Target, a DUF2513 domain-containing protein from Nitrospira (possibly a single domain of it): MTMSIAIDRAHIQRVLTALRERGTRCPLESIEGLCSDLTTDQIFLAVDYLTRKGQVCLTLDTDRNYWVQA

Starting nanobody: EVQLVESGGGLVKPGGSLRLSCAASGFTSPIYNMAWFRQAPGKEREFVSAILGGGLTFYADSVKGRFTISRDNAKNSLYLQMNSLRAEDTAVYYCAANTDIRRLLSFDYWGQGTLVTVSS

Modelled complex:
């Protein structure tokens, strides 16, 4: 089954901008505080899109915590 | 053969509770992230909740405080405890899983769905 979820370009840009302004990697869960106007799913879809396009780096540390950096 | 099989759906009155289960089998790679999505008739499939390989959980605003996601990694099973159910929770609920640690809500594996009907 193929799942299609609408991706909003404005949400993608909002997340990318916040990560670029931070300038350092941050915990995935902290993005909600950076983009408090977005819901969790909007943030995660944006991060998925940006990672696949190579505009952000999504990594997992040895304690199984996700980190994001533009 | 890889399978995700949901169960626990049914008819319940508003204010009631249901517990959904999802059993994963046949995976040759570790399942990393798992999620619940739902689709109401005539609407697009929407995110409900996710639990990541590290244990971090996330909820859609519409279900936060009422639904609880959990998983049993030893059994490769995912659960959704749904409390204080409302008519707008009526939907087919889908279990999803991925084996790619670099994807959050992009899932390659989906179950067939289990119907939850909330009606007085």
């Amino acid at each position: 089954m193929t799942m299609s979820i609408a991706i909003d370009r404005a949400h993608i840009q909002r997340v990318l901008t916040a990560l670029r302004e931070r300038g350092t990697r941050c915990p995935l869960e902290s993005i909600e505080g950076l983009c408090s106007d977005l819901t969790t799913d909007q943030i995660f879809l944006a991060v998925d899109y940006l990672t696949r396009k190579g505009q952000v780096c999504l990594t997992l540390d040895t304690d199984r915590n996700y980190w994001v950096q533009a | 053969e890889v399978q995700l099989v949901e169960s626990g759906g049914g008819l319940v009155k508003p204010g009631g509770s249901l517990r959904l289960s999802c059993a994963a089998s046949g995976f040759t790679s570790p399942i990393y992230n798992m999620a619940w999505f739902r689709q109401a008739p005539g609407k697009e499939r929407e995110f409900v909740s996710a639990i990541l390989g590290g244990g971090l959980t996330f909820y859609a605003d519409s279900v936060k405080g009422r639904f609880t996601i959990s998983r049993d990694n030893a059994k490769n099973s995912l659960y959704l405890q749904m409390n204080s159910l409302r008519a707008e929770d009526t939907a087919v609920y889908y279990c999803a899983a991925n084996t790619d640690i670099r994807r959050l809500l992009s899932f390659d594996y989906w179950g067939q769905g289990t119907l939850v009907t909330v009606s007085s």

The site on the target comprised a helical face (L28, E29, E32, T40, D41, F44, L45, V47, D48 and T51), strand residues (L58, T59, L60, R64 and Y66) and the N-terminal loop (M1 to M3). Numbering was sequential along each chain, with no antibody scheme applied, and all mutations were in the binder. Structures and binding outcomes alike were computed, not measured in an assay.

Y32L was predicted to leave binding essentially unchanged from the starting design, which remained the running best. Tyrosine and leucine at this CDR1 position both rested against target L60, suggesting that the contact did not require an aromatic ring.

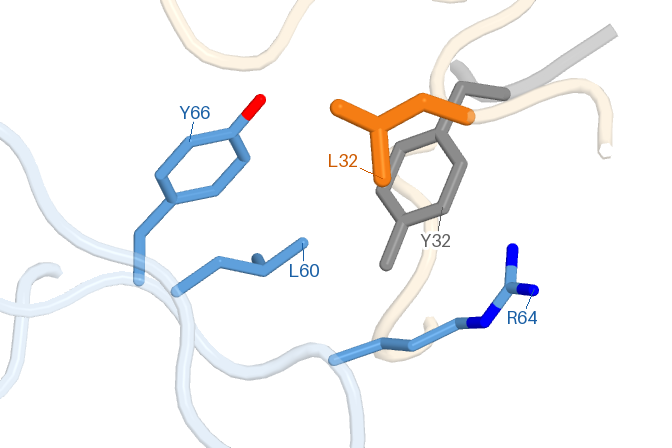
Y32L beside target L60, R64 and Y66, with the old side chain in gray, the new one in orange and target residues in blue. Dashes in these pictures mark polar contacts in a single prediction; a bond that most other predictions lack is treated as absent in the text.

The mutant carrying L105I far outperformed the running best in predicted binding and replaced it. Like leucine, this CDR3 isoleucine lay against target D41, F44 and L45 and made a backbone hydrogen bond to D48. Target R52 lost both an unfavorable proximity to binder R103 and a hydrogen bond with binder S106. The β-branched side chain may have fitted the helix better, but the contacts did not account for so large a gain.

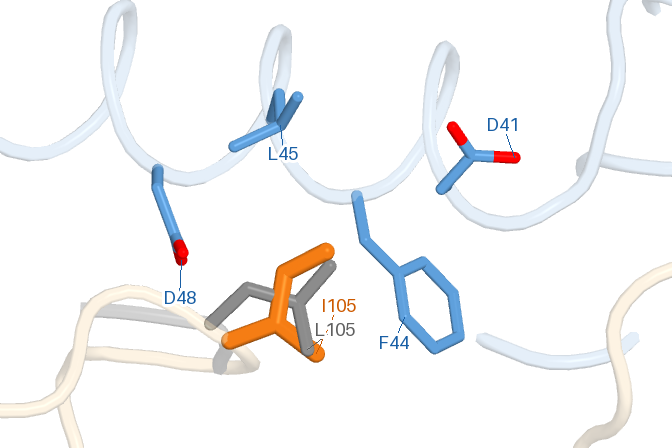
L105I with target D41, F44, L45 and D48.

For R103W, predicted affinity was lower than that of the running best, and the mutation was dropped. The CDR3 arginine had only grazed target D48, L58 and Y66, whereas tryptophan pressed against T51 and R52. The bulky indole may have carried a steric cost that outweighed the added contact.

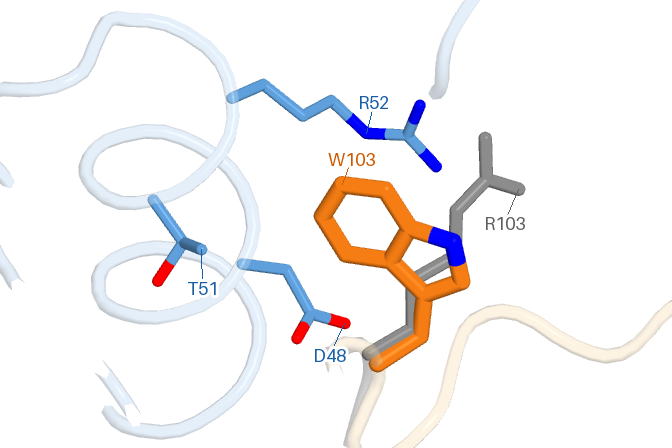
R103W with target D48, T51 and R52.

Introducing G54S and L104F made the nanobody a far looser predicted partner, and neither was kept. G54 in CDR2 had skimmed target R64, while L104 in CDR3 had occupied a hydrophobic pocket lined by target L28, F44, V47, L58 and Y66. The mutant could not be placed reliably on the target. Phenylalanine may have overfilled the pocket, although the loss of a flexible glycine could also have contributed.

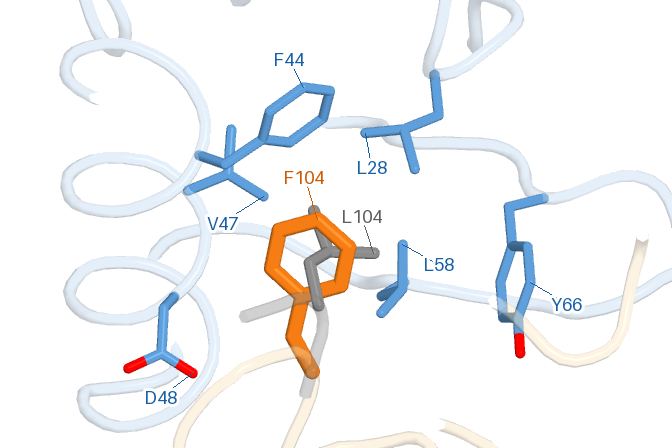
L104F with target L28, F44, V47, D48, L58 and Y66.

R103M and L104D, evaluated together, severely hurt predicted binding and were discarded. No dependable binding geometry emerged. Because binder R103 had been peripheral and L104 sat in the pocket, the likelier cause was the cost of burying a charged aspartate among nonpolar side chains, though neither mutation was tested alone.

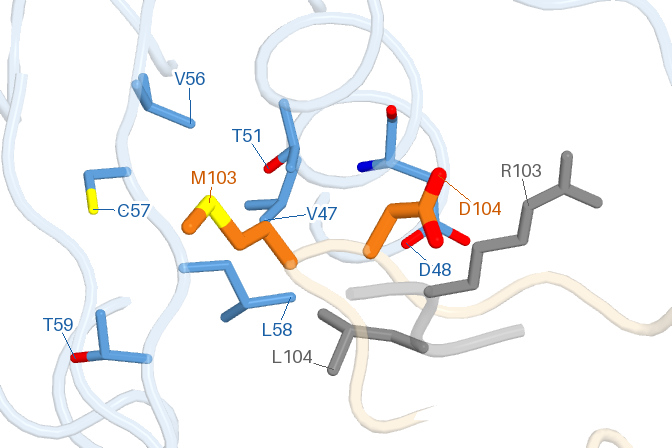
L104D and R103M laid onto the earlier design's pose, with target V47, D48, T51 and L58 among the residues drawn.

L56S gave better predicted binding, and it joined L105I in the running best. The CDR2 leucine had leaned on target E29, and serine formed a hydrogen bond with that glutamate instead. A small hydroxyl group plausibly suited the carboxylate better than a hydrocarbon did.

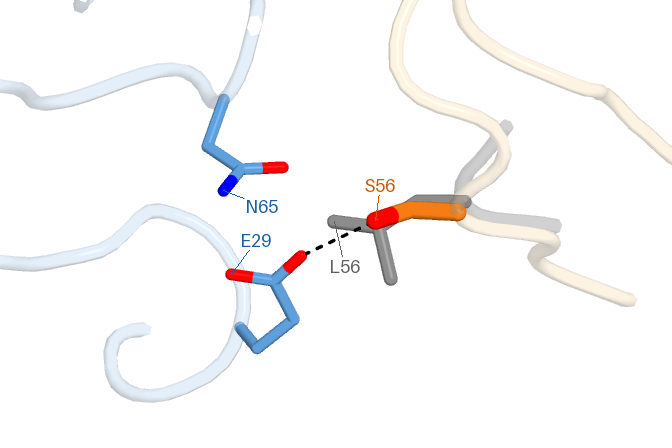
L56S with target E29 and N65.

The mutant carrying I101L and I105L underperformed the running best in modelled binding and was set aside. In CDR3, L101 kept the backbone hydrogen bond to target Y66 but lost the isoleucine's contact with L60. Position 105 kept the same partners. The reversion there undid an earlier gain and could have explained the decline, so the effect of I101L remained uncertain.

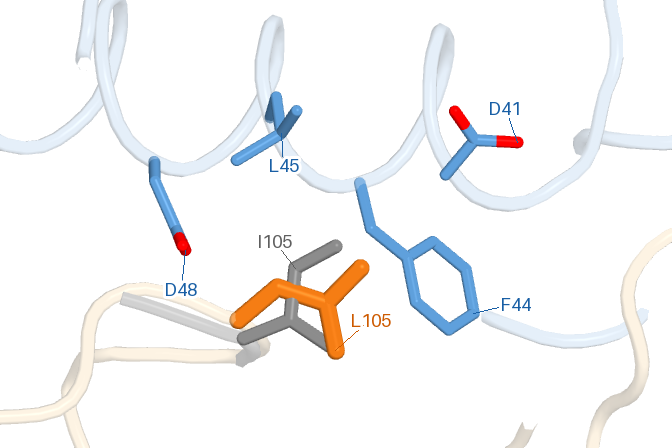
I105L with target D41, F44, L45 and D48.

With R103P and L104I, predicted affinity was lower, and the running best stood. Proline, like arginine, made only glancing contact. Isoleucine stayed in the pocket and preserved the backbone hydrogen bond to target D48, but no longer reached Y66. Either the altered branching or proline's constraint on the loop could have been responsible.

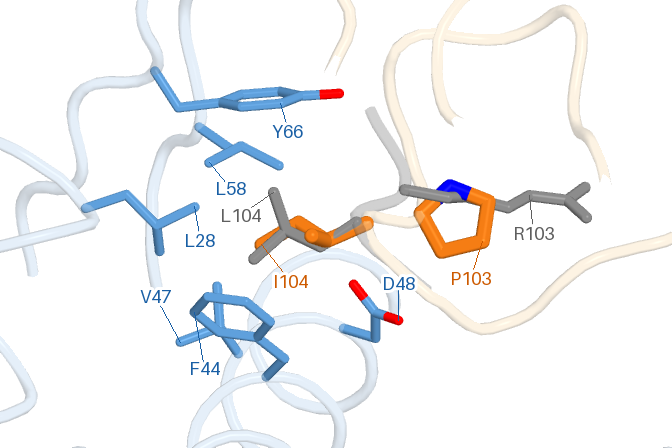
L104I and R103P with target L28, F44, V47, D48, L58 and Y66.

Introducing F58W left the nanobody an essentially unchanged partner in the prediction, so phenylalanine was retained. This CDR2 ring had contacted target E29, T40 and F44. Tryptophan extended the footprint to L28 and E32, while binder R45 lost contact with target M3. The surface apparently accepted a larger aromatic without rewarding it.

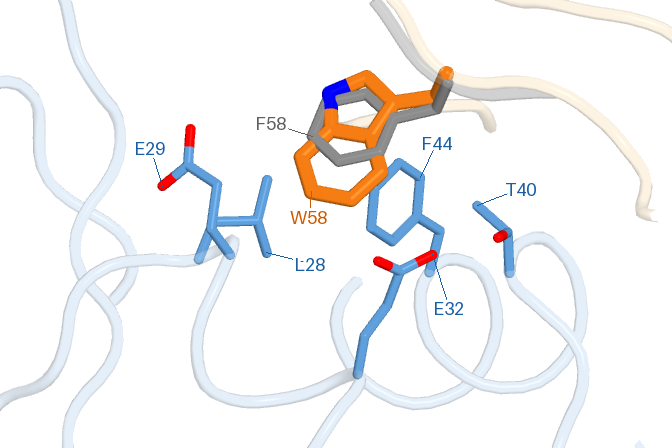
F58W with target L28, E29, E32, T40 and F44.

D108I neither helped nor hurt computed binding and was not adopted. Both side chains at this CDR3 position merely brushed target T2, consistent with a rim position indifferent to the loss of charge. An added contact between binder L104 and target D48 brought no evident benefit.

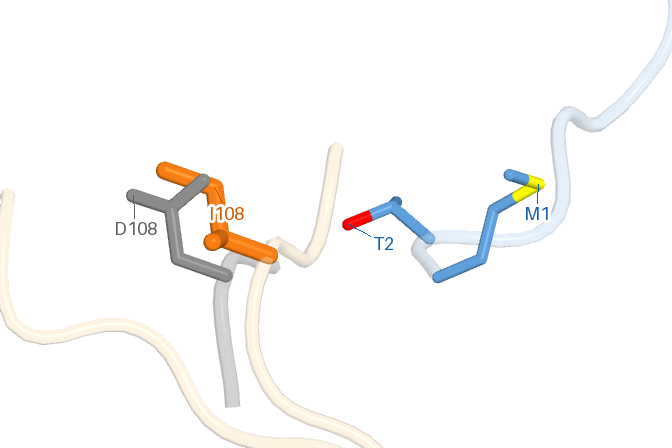
D108I with target M1 and T2.

Y59L made no clear difference to predicted binding and was not carried forward. Tyrosine and leucine at this CDR2 position each scarcely reached target T40, so there was presumably little interaction to gain or lose.

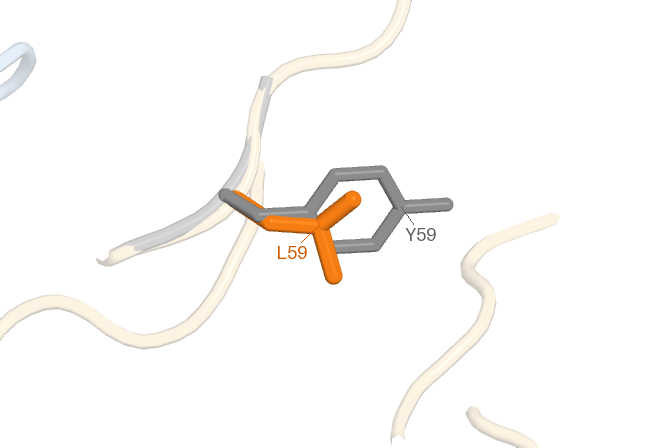
Y59L, with no target residue close enough to be drawn.

The mutant carrying N33Q and G53V outperformed the running best in predicted binding, and both mutations were kept. In CDR1, glutamine preserved the asparagine's hydrogen bond to target Y66 and also lay against that tyrosine. In CDR2, glycine had hardly met target R64, whereas valine nestled against L60, R64 and Y66. Elsewhere, binder R45, F47 and S56 gained contact with target M1, T40 and E29, respectively, while binder I101 lost its backbone hydrogen bond to Y66 and binder S106 lost side-chain interactions with D48. Fuller coverage of the target strands probably helped, but neither mutation could be credited alone.

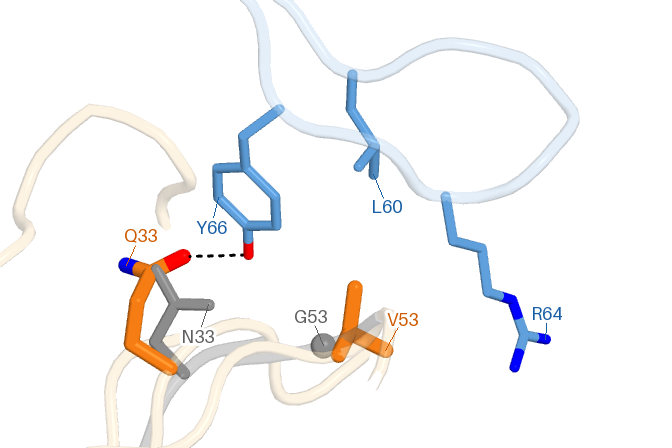
G53V and N33Q with target L60, R64 and Y66.

With F58K and R102S, predicted affinity was far lower, and the pair was rejected. Lysine formed a salt bridge with target E29 and still met T40 and F44, but lost the ring's contact with E32. Serine in CDR3 gave up most of the arginine's contact with target T51. Among other shifts, binder Y32 parted from target L60. The salt bridge apparently could not offset the lost packing, whichever mutation mattered more.

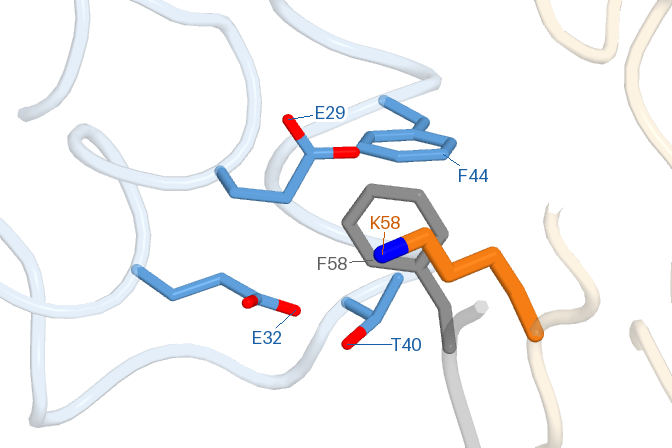
F58K with target E29, E32, T40 and F44.

Introducing V53E made the nanobody a far looser predicted partner, so valine stayed. Glutamate contacted target R64 without forming a salt bridge and lost L60 and Y66, while binder Q33 also disengaged from Y66. This patch seemed to favor a compact nonpolar side chain despite the nearby positive charge.

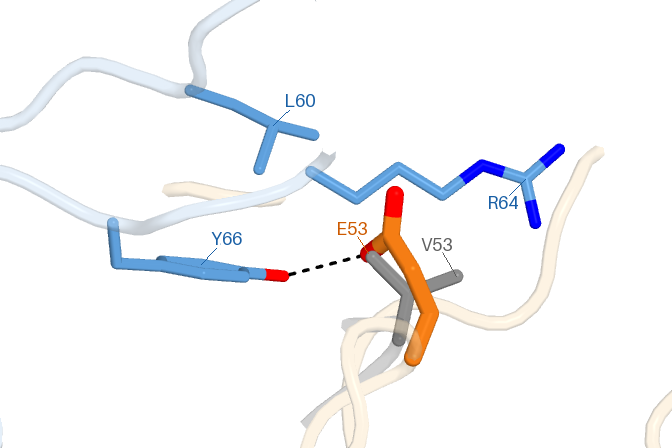
V53E with target L60, R64 and Y66.

S106D neither helped nor hurt modelled binding and was not kept. The CDR3 serine's backbone hydrogen bond to target D48 gave way to marginal contact, and binder F37, L104 and W110 lost interactions with target M3, Y66 and M1, respectively. The contacts did not explain why these losses, or an acid near D48, were tolerated.

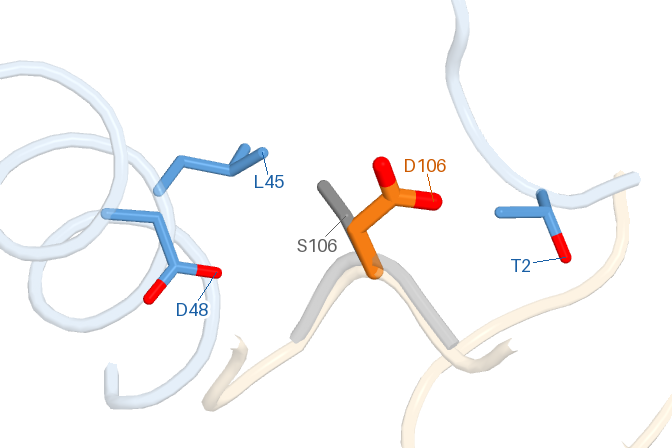
S106D with target T2, L45 and D48.

R103F left predicted binding about the same, and arginine was retained. Where arginine had only brushed target D48, phenylalanine settled against D48, T51 and R52, and binder S106 gained hydrogen bonds to D48 and R52. These gains may have been offset as binder Q33 and L104 lost packing against target Y66, and binder R102 against T51. Phenylalanine was thus tolerated where tryptophan had not been, albeit in a different background.

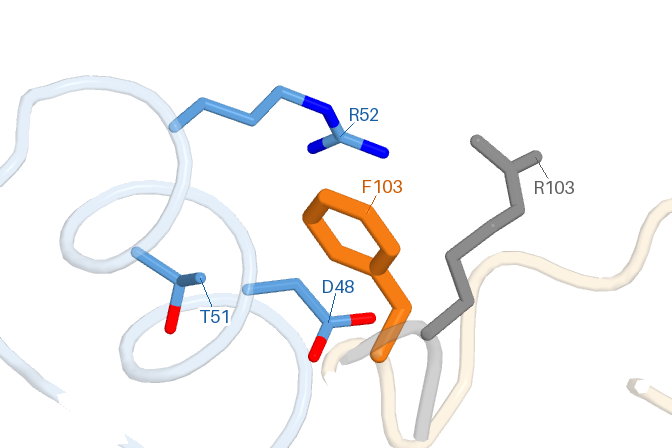
R103F with target D48, T51 and R52.

The best design overall carried N33Q, G53V, L56S and L105I. Its interface was modelled with confidence, and it was predicted to bind far better than the starting nanobody.

Final sequence: EVQLVESGGGLVKPGGSLRLSCAASGFTSPIYQMAWFRQAPGKEREFVSAILVGGSTFYADSVKGRFTISRDNAKNSLYLQMNSLRAEDTAVYYCAANTDIRRLISFDYWGQGTLVTVSS

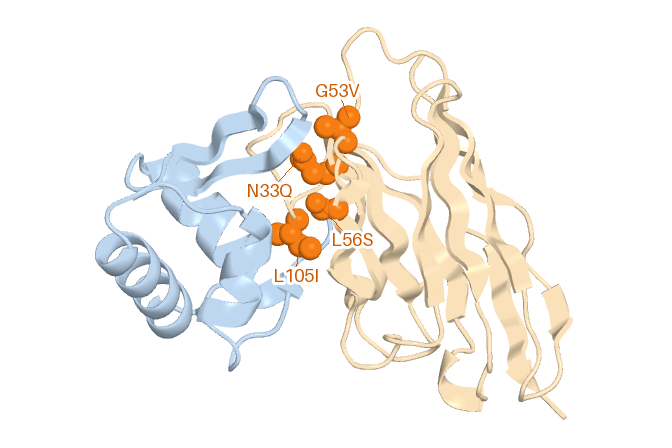
The final complex, with the target in pale blue, the binder in pale orange and side chains that differ from the start as orange spheres.

Overall, the predictions favored an aliphatic CDR3 anchor, with leucine at binder position 104 in the pocket around target F44, isoleucine at 105 against the helix, and both backbones hydrogen-bonded to target D48. Around it, they favored glutamine at 33 paired with valine at 53 over target Y66, a small hydrogen-bonding residue at 56 facing target E29, and an aromatic ring at 58. The substitutions tried at binder positions 32, 59, 106 and 108 were neutral, and added aromatic contact at 103 gave no advantage. The predictions argued against glutamate at 53 and tryptophan at 103 and, on the weaker evidence of paired mutations, against lysine at 58 or a larger, charged or differently branched residue at 104.